The binder covers a largely hydrophobic surface of helices and adjoining loops on the Treponema nucleoid-associated protein TPE_2722.

Target sequence: MNPFDLMKNAKEIQEKISSLKEDMEHESVEGVSGGGLVKLRLKASLQLESIELDPIAVDNRDVQMLEDLIRAAHNDAVIKLKELIQSKFGPLATGLPL

Starting minibinder, 79 residues: DRLPEQLIENIIVFAYIRALLREARRDPGADPDLIRLLEGMLRDARRKIRRAVREIRRRNPRLSIQERDAISMAESIIA

The two are predicted to dock like this:
């Protein structure tokens, strides 16, 4: 490959990288535990976006259970984000510069 | 300070370059110069991730949940 073609490929890859970063800024995932008692959303940055609690999950006599449900929903969201990152960039049908 | 966000962005770059390199290596017609370019980009991406992880750990003796998750994800993906 001559140097100009290689440089063009590198530029195209960088442009795609910029696009992917922008797309991911708007992504979020939802982790769930207790069959829906806790729903937790994480942005792609792993910043917490929101938590939704079913009132049934809230019992002041068993705070440990609520803490465990929140932790489980958080872990579920992190797993889903990892899967999103890996699946979005697998063999990707779109625009492989090869 | 945006270190955790930058780390996630670096992970995205790494995953993309790795996918491109895997596809290029499966194509018997792929240009060896392109493969070498992608290999260099992958090494650079891995180095940036490792540097970001070291910096986060250095600045924060007690990691936030966001920082811990970002580092765990980075180490899992680049392994």
């Amino acid at each position: 490959m001559n140097p100009f073609d290689l440089m063009k490929n590198a530029k195209e890859i960088q442009e795609k990288i910029s696009s992917l970063k922008e797309d991911m800024e708007h992504e979020s995932v939802e982790g769930v535990s207790g069959g829906g008692l806790v729903k937790l959303r994480l942005k792609a940055s792993l910043q917490l976006e929101s938590i939704e609690l079913d009132p049934i999950a809230v019992d002041n006599r068993d705070v440990q259970m609520l803490e465990d449900l929140i932790r489980a929903a958080h872990n579920d969201a992190v797993i889903k984000l990892k899967e999103l990152i890996q699946s979005k960039f697998g063999p990707l049908a779109t625009g492989l510069p090869l | 300070d945006r270190l955790p966000e930058q780390l996630i962005e670096n992970i995205i770059v790494f995953a993309y370059i790795r996918a491109l390199l895997r596809e290029a290596r499966r194509d018997p017609g792929a240009d060896p110069d392109l493969i070498r370019l992608l290999e260099g980009m992958l090494r650079d991406a891995r180095r940036k991730i490792r540097r970001a992880v070291r910096e986060i750990r250095r600045r924060n003796p007690r990691l936030s949940i966001q920082e811990r998750d970002a580092i765990s994800m980075a180490e899992s993906i680049i392994a």

All structures here are models, and all effects on binding are untested estimates. Mutations are made in the parent sequence, the best design so far, and residues belong to the binder unless marked as the target's.

## Variant 1

Problem: How do A19T, A24Y and I65T change affinity for the target?

Solution: They are predicted to lower it sharply. Y24 gains a hydrogen bond to the target's A44 backbone, but T65 leaves target H74 and T19 has no steady partner. The binder shifts, perhaps to accommodate the tyrosine, and loses contacts elsewhere.

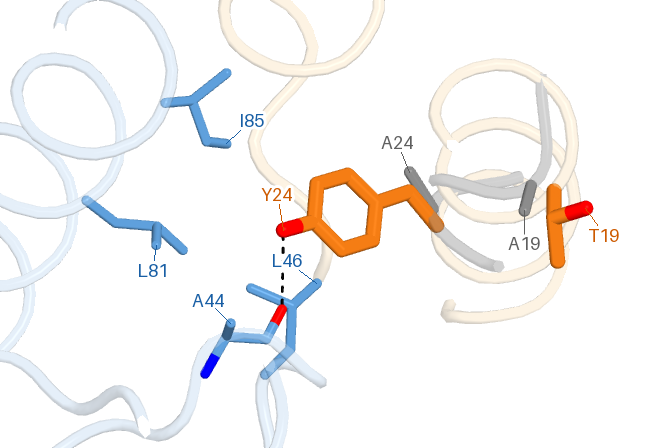
A24Y and A19T near target A44, L46 and I85, with old side chains gray, new ones orange and target residues blue. In every panel, a dashed line is a polar contact in that particular model; some don't hold up in repeat predictions, and the text doesn't count them.

## Variant 2

Problem: Is the E9K, E23Y, D69F variant predicted to improve on the parent sequence?

Solution: No, it is a large step backward. E9 and E23 originally touch target K21 and P91, and D69 hydrogen-bonds to target H74. The variant cannot be placed reliably, so repulsion between K9 and target K21 is only a guess.

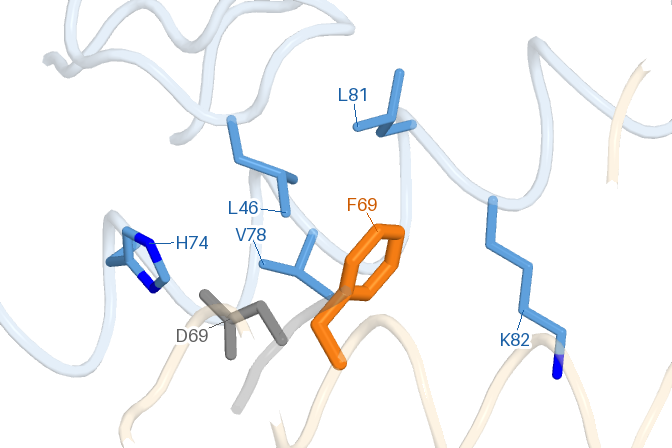
D69F beside target L46, H74 and V78.

## Variant 3

Problem: Do L38A, M41F and Q66E strengthen or weaken the complex?

Solution: They greatly weaken the modeled complex. A38 and F41 reach target F4 and A10 in a shifted pose, while helix 1 loses hydrophobic contacts. E66, lacking glutamine's donor group, drops the hydrogen bond to the target's S45 backbone.

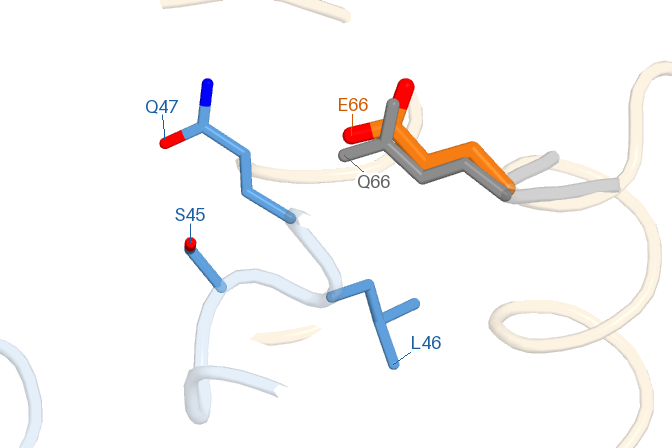
Q66E beside target S45, L46 and Q47.

## Variant 4

Problem: What do I49V, D69T and M73F do to affinity?

Solution: Predicted affinity falls. F73 spreads across target L46, V78, K82 and I85, but T69 loses the hydrogen bond to target H74. Position 49 lies outside the interface, so any effect there is probably indirect.

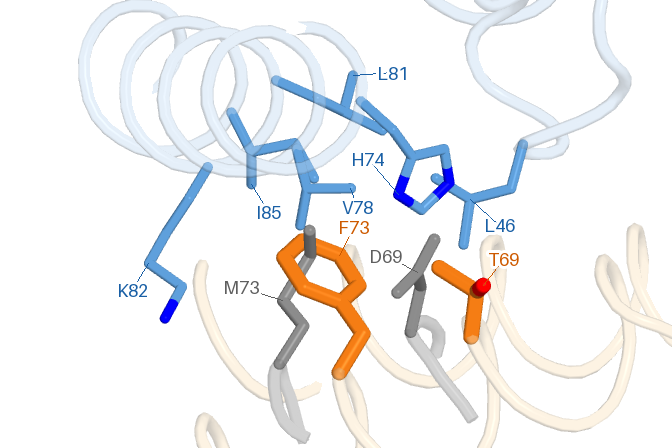
M73F and D69T near target H74, V78 and I85.

## Variant 5

Problem: Should we expect an improvement from A19H, E23K and D31S?

Solution: No, the prediction is roughly equal. H19 settles against target F89 and G90, while K23 leaves target P91 and S31 loses the hydrogen bond to target M1. Gains and losses may cancel.

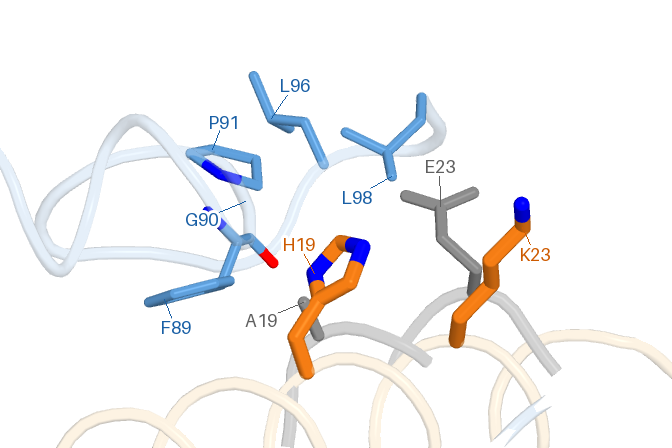
A19H and E23K near target F89, G90 and P91.

## Variant 6

Problem: Is the complex stronger or weaker with A19Y, I65V and D69R?

Solution: It is predicted to be much weaker. Both I65 and D69 meet target H74 in the parent sequence. A long, positive arginine may suit that site poorly, but there is no dependable pose to check.

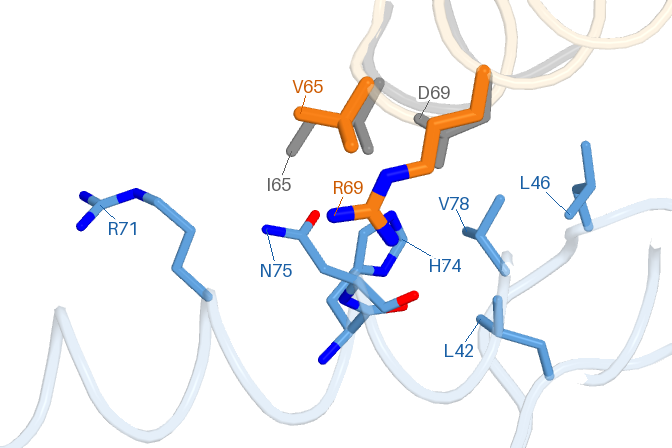
D69R and I65V overlaid on the parent's pose, near target R71, H74 and V78.

## Variant 7

Problem: How does affinity respond to E9N, D33Y and I65Q?

Solution: It is expected to drop steeply. These mutations replace partners of target K21, M1 and H74 across all three binder helices. With the pose uncertain, the cause stays open.

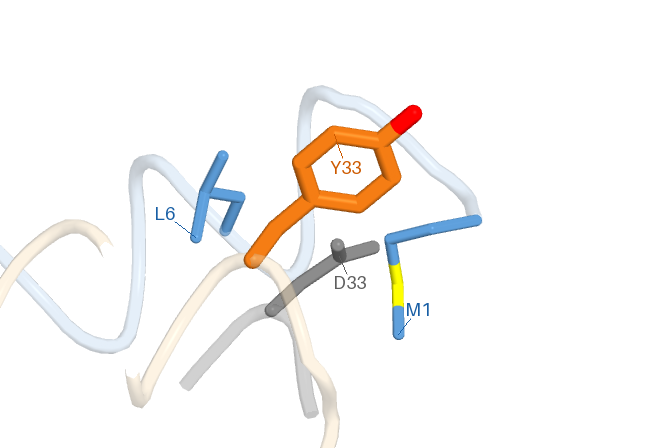
D33Y beside target M1 and L6.

## Variant 8

Problem: Do L20M, D33L and Q66E improve on the parent sequence?

Solution: No, they are a predicted step backward. M20 preserves leucine's contacts with target I13 and L96. L33 and E66, however, lose hydrogen bonds to the target backbone at M1 and S45, a plausible source of the cost.

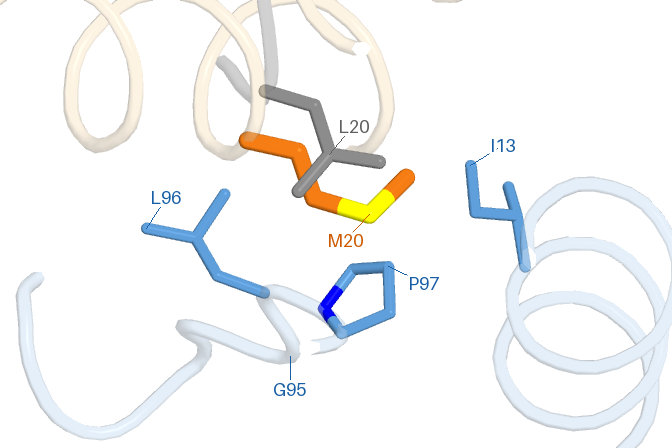
L20M beside target I13 and L96.

## Variant 9

Problem: Do I17A, I65M and M73L tighten or loosen binding?

Solution: They loosen it greatly in the model. M65 and L73 keep their predecessors' partners, and A17 gives up only glancing contacts. Packing and a hydrogen bond disappear near the target's N-terminus, but the mutated sites hardly explain so large a drop.

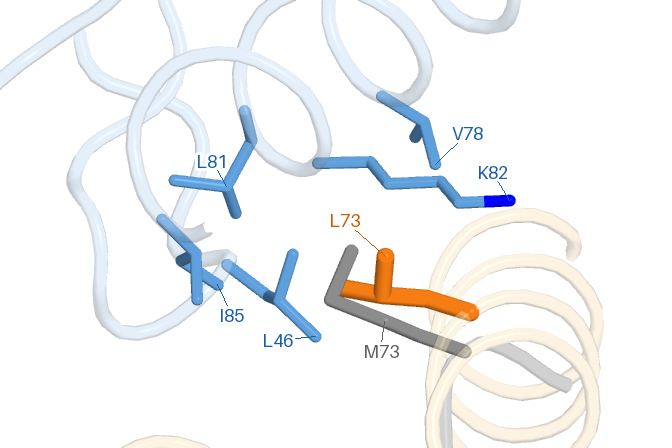
M73L beside target L81 and K82.

## Variant 10

Problem: How do D33M, Q66H and S76D change affinity?

Solution: They lower the computed affinity. D76 turns a hydrogen bond with target K82 into a salt bridge, but M33 and H66 forfeit bonds to the target backbone at M1 and S45. The charge pair apparently cannot compensate.

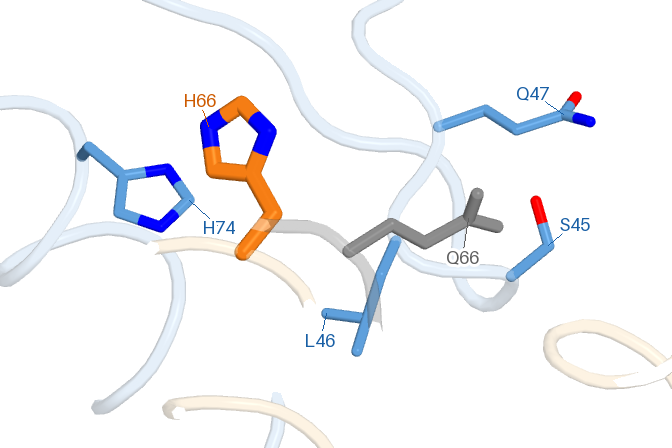
Q66H near target S45, L46 and H74.

## Variant 11

Problem: Is the R18I, L20H, E23N variant predicted to be an advance?

Solution: No, it is a setback. The more polar H20 abandons target I13 and L96, which likely prefer a hydrophobic neighbor. Neither I18 nor N23 holds a steady contact.

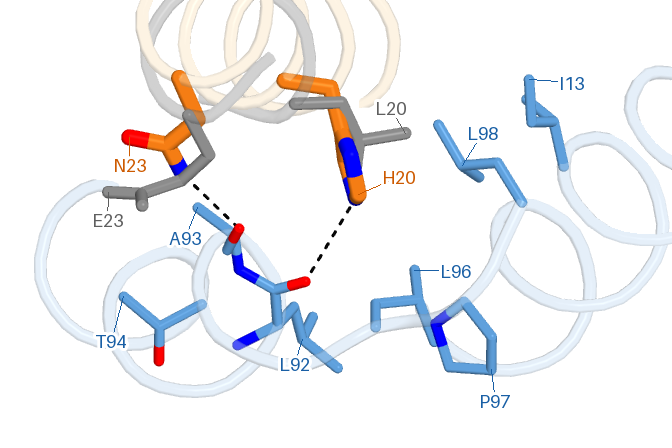
L20H and E23N near target I13, L92 and L96.

## Variant 12

Problem: Do Y16F, E23K and D69T strengthen or weaken the complex?

Solution: They are predicted to do neither. F16 retains target K16, I17, L20 and F89, suggesting that tyrosine's hydroxyl is dispensable. T69 trades a hydrogen bond for contact with target L46, and K23 merely brushes the target's tail.

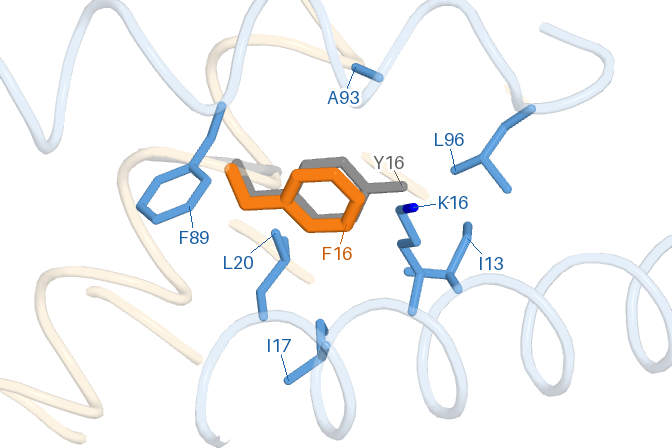
Y16F among target K16, I17, L20 and F89.

## Variant 13

Problem: What happens to affinity with A19S, L34D and Q66T?

Solution: Predicted affinity plunges, and no trustworthy pose emerges. L34D puts a charge where leucine meets target L98, and threonine may be too short to reach the target's S45 backbone as Q66 does.

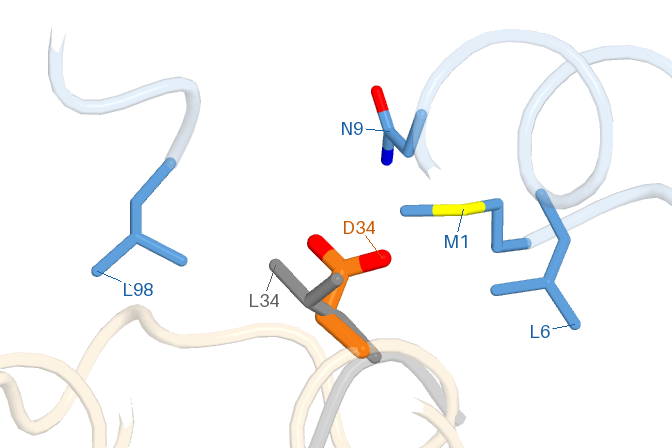
L34D overlaid on the parent's pose, near target L6, N9 and L98.

## Variant 14

Problem: Would I12F, A19H and I77T improve on the parent sequence?

Solution: No, the prediction is worse. F12 keeps target M24 but exchanges target F89 for I85, while H19 only grazes that same F89. The smaller T77 leaves target K82, so poorer packing is a reasonable explanation.

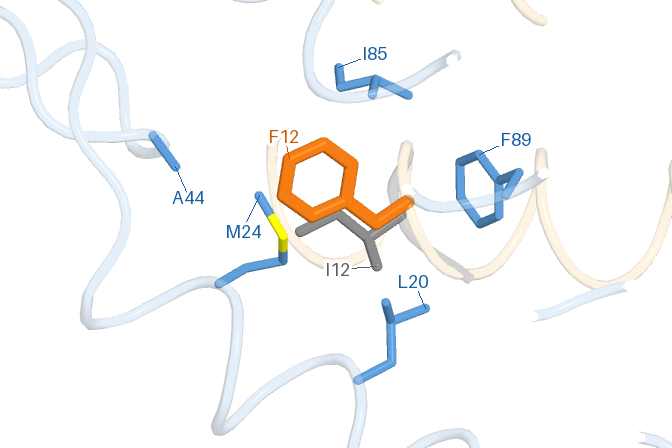
I12F near target M24, I85 and F89.

## Variant 15

Problem: Is the complex stronger or weaker with E5K, E9W and D31I?

Solution: It is computed to be far weaker, although K5 forms a salt bridge with target E25 and W9 adds target I17 and L20. I31 cannot keep aspartate's hydrogen bond to target M1, but variant 5 tolerates that loss, so the explanation is incomplete.

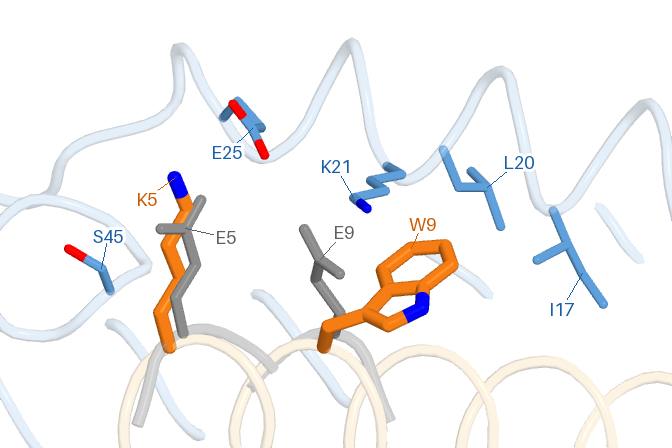
E9W and E5K near target I17, K21 and E25.

## Variant 16

Problem: How do Y16F, L34F and D69T change affinity?

Solution: They raise predicted affinity, and this variant becomes the parent sequence. The pose shifts: F34 lies against target N9 and I13 instead of L98, F16 adds target L92, and T69 adds target L46. Variant 12 shares Y16F and D69T without benefit, which points toward the larger ring at 34, although the two also differ at position 23.

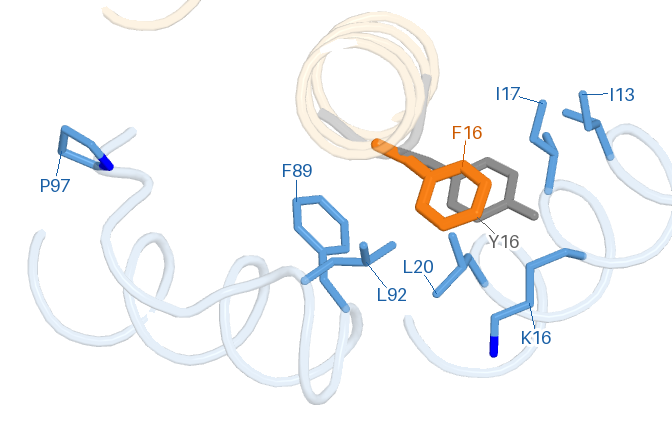
Y16F among target I17, F89 and L92.

## Variant 17

Problem: Are V13A, E23K and M73F predicted to improve on this new parent sequence?

Solution: Yes, and all three are carried forward. A13 still touches target I17, K23 moves from target L92 to L98, and F73 meets target K82 and I85. Alanine may let helix 1 sit closer, as I17 and A19 gain contacts. E23K and M73F appear earlier in variants that bring no gain, so context may matter.

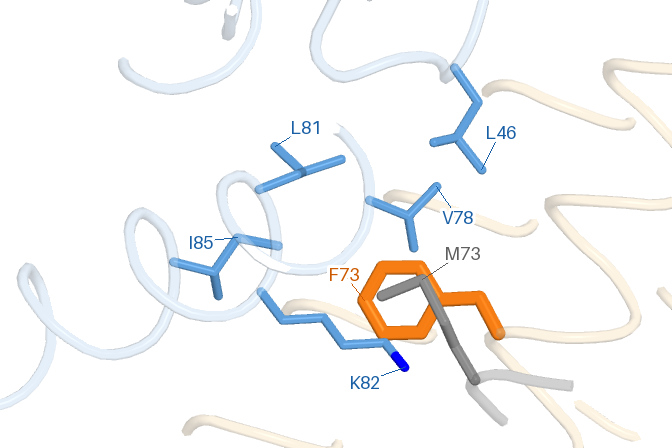
M73F near target V78, K82 and I85.

## Variant 18

Problem: Do E9Q, N10H and A15L strengthen or weaken the complex?

Solution: They strengthen the modeled complex and join the parent sequence. Where alanine reaches only target F89, L15 also reaches target I85, plausibly filling hydrophobic space. Q9 keeps target K21 and H10 has no steady partner, though either could contribute.

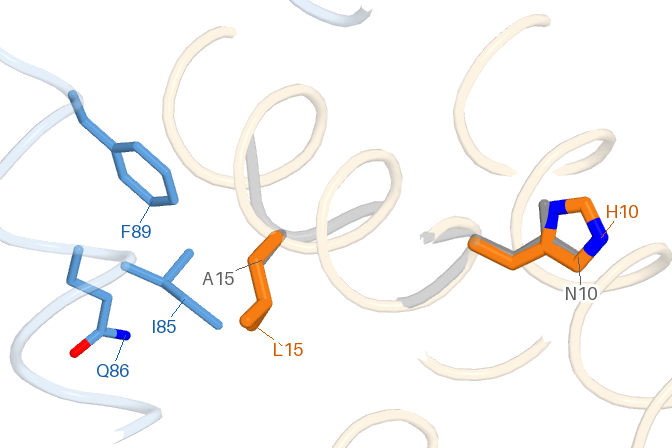
A15L and N10H with target I85, Q86 and F89.

## Variant 19

Problem: What do L15V, A19R and D31E do to affinity?

Solution: They are expected to lower it sharply. The shorter V15 loses target I85, as does I12, and E31 loses the hydrogen bond to target M1. A new bond from R19 to the target's Q86 backbone seems insufficient to offset this.

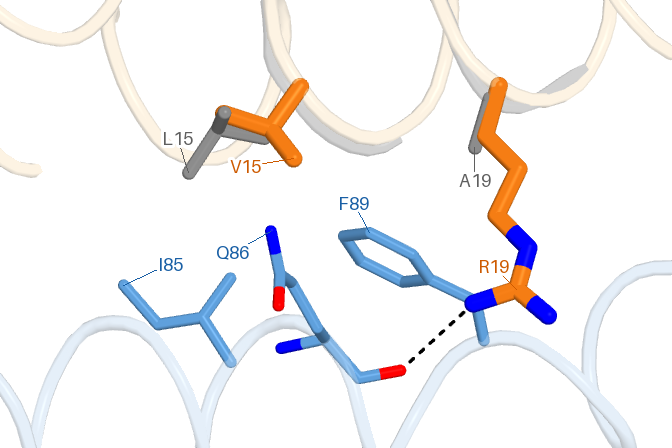
L15V and A19R near target I85, Q86 and F89.

## What the target wants

The best design is variant 18, predicted to bind far better than the start. It carries E9Q, N10H, V13A, A15L, Y16F, E23K, L34F, D69T and M73F.

Final sequence: DRLPEQLIQHIIAFLFIRALLRKARRDPGADPDFIRLLEGMLRDARRKIRRAVREIRRRNPRLSIQERTAISFAESIIA

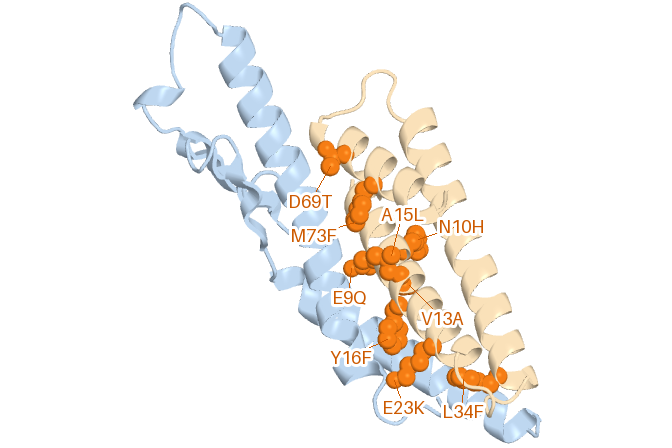
The final complex, with the target pale blue, the binder pale orange and side chains that differ from the start as orange spheres.

The predictions favor a hydrophobic face on helix 1, with aliphatic I12, L15 and L20 and aromatic F16 covering target I13, I17, I85 and F89. On either side, they favor designs with F34 against target N9 and I13, and F73 against target V78 and K82. These mutations arrive in groups, so their individual worth is uncertain.

At the edges, the predictions favor polar side chains that bond to the target backbone: D31 and D33 at target M1, and Q66 at target S45. A small polar residue at 69 suits target H74.

They argue against histidine at 20, charge at 34, bulky residues at 69, and replacing D33, I65 or Q66. An added salt bridge or a larger ring is no guarantee of a predicted gain when existing packing and hydrogen bonds are lost.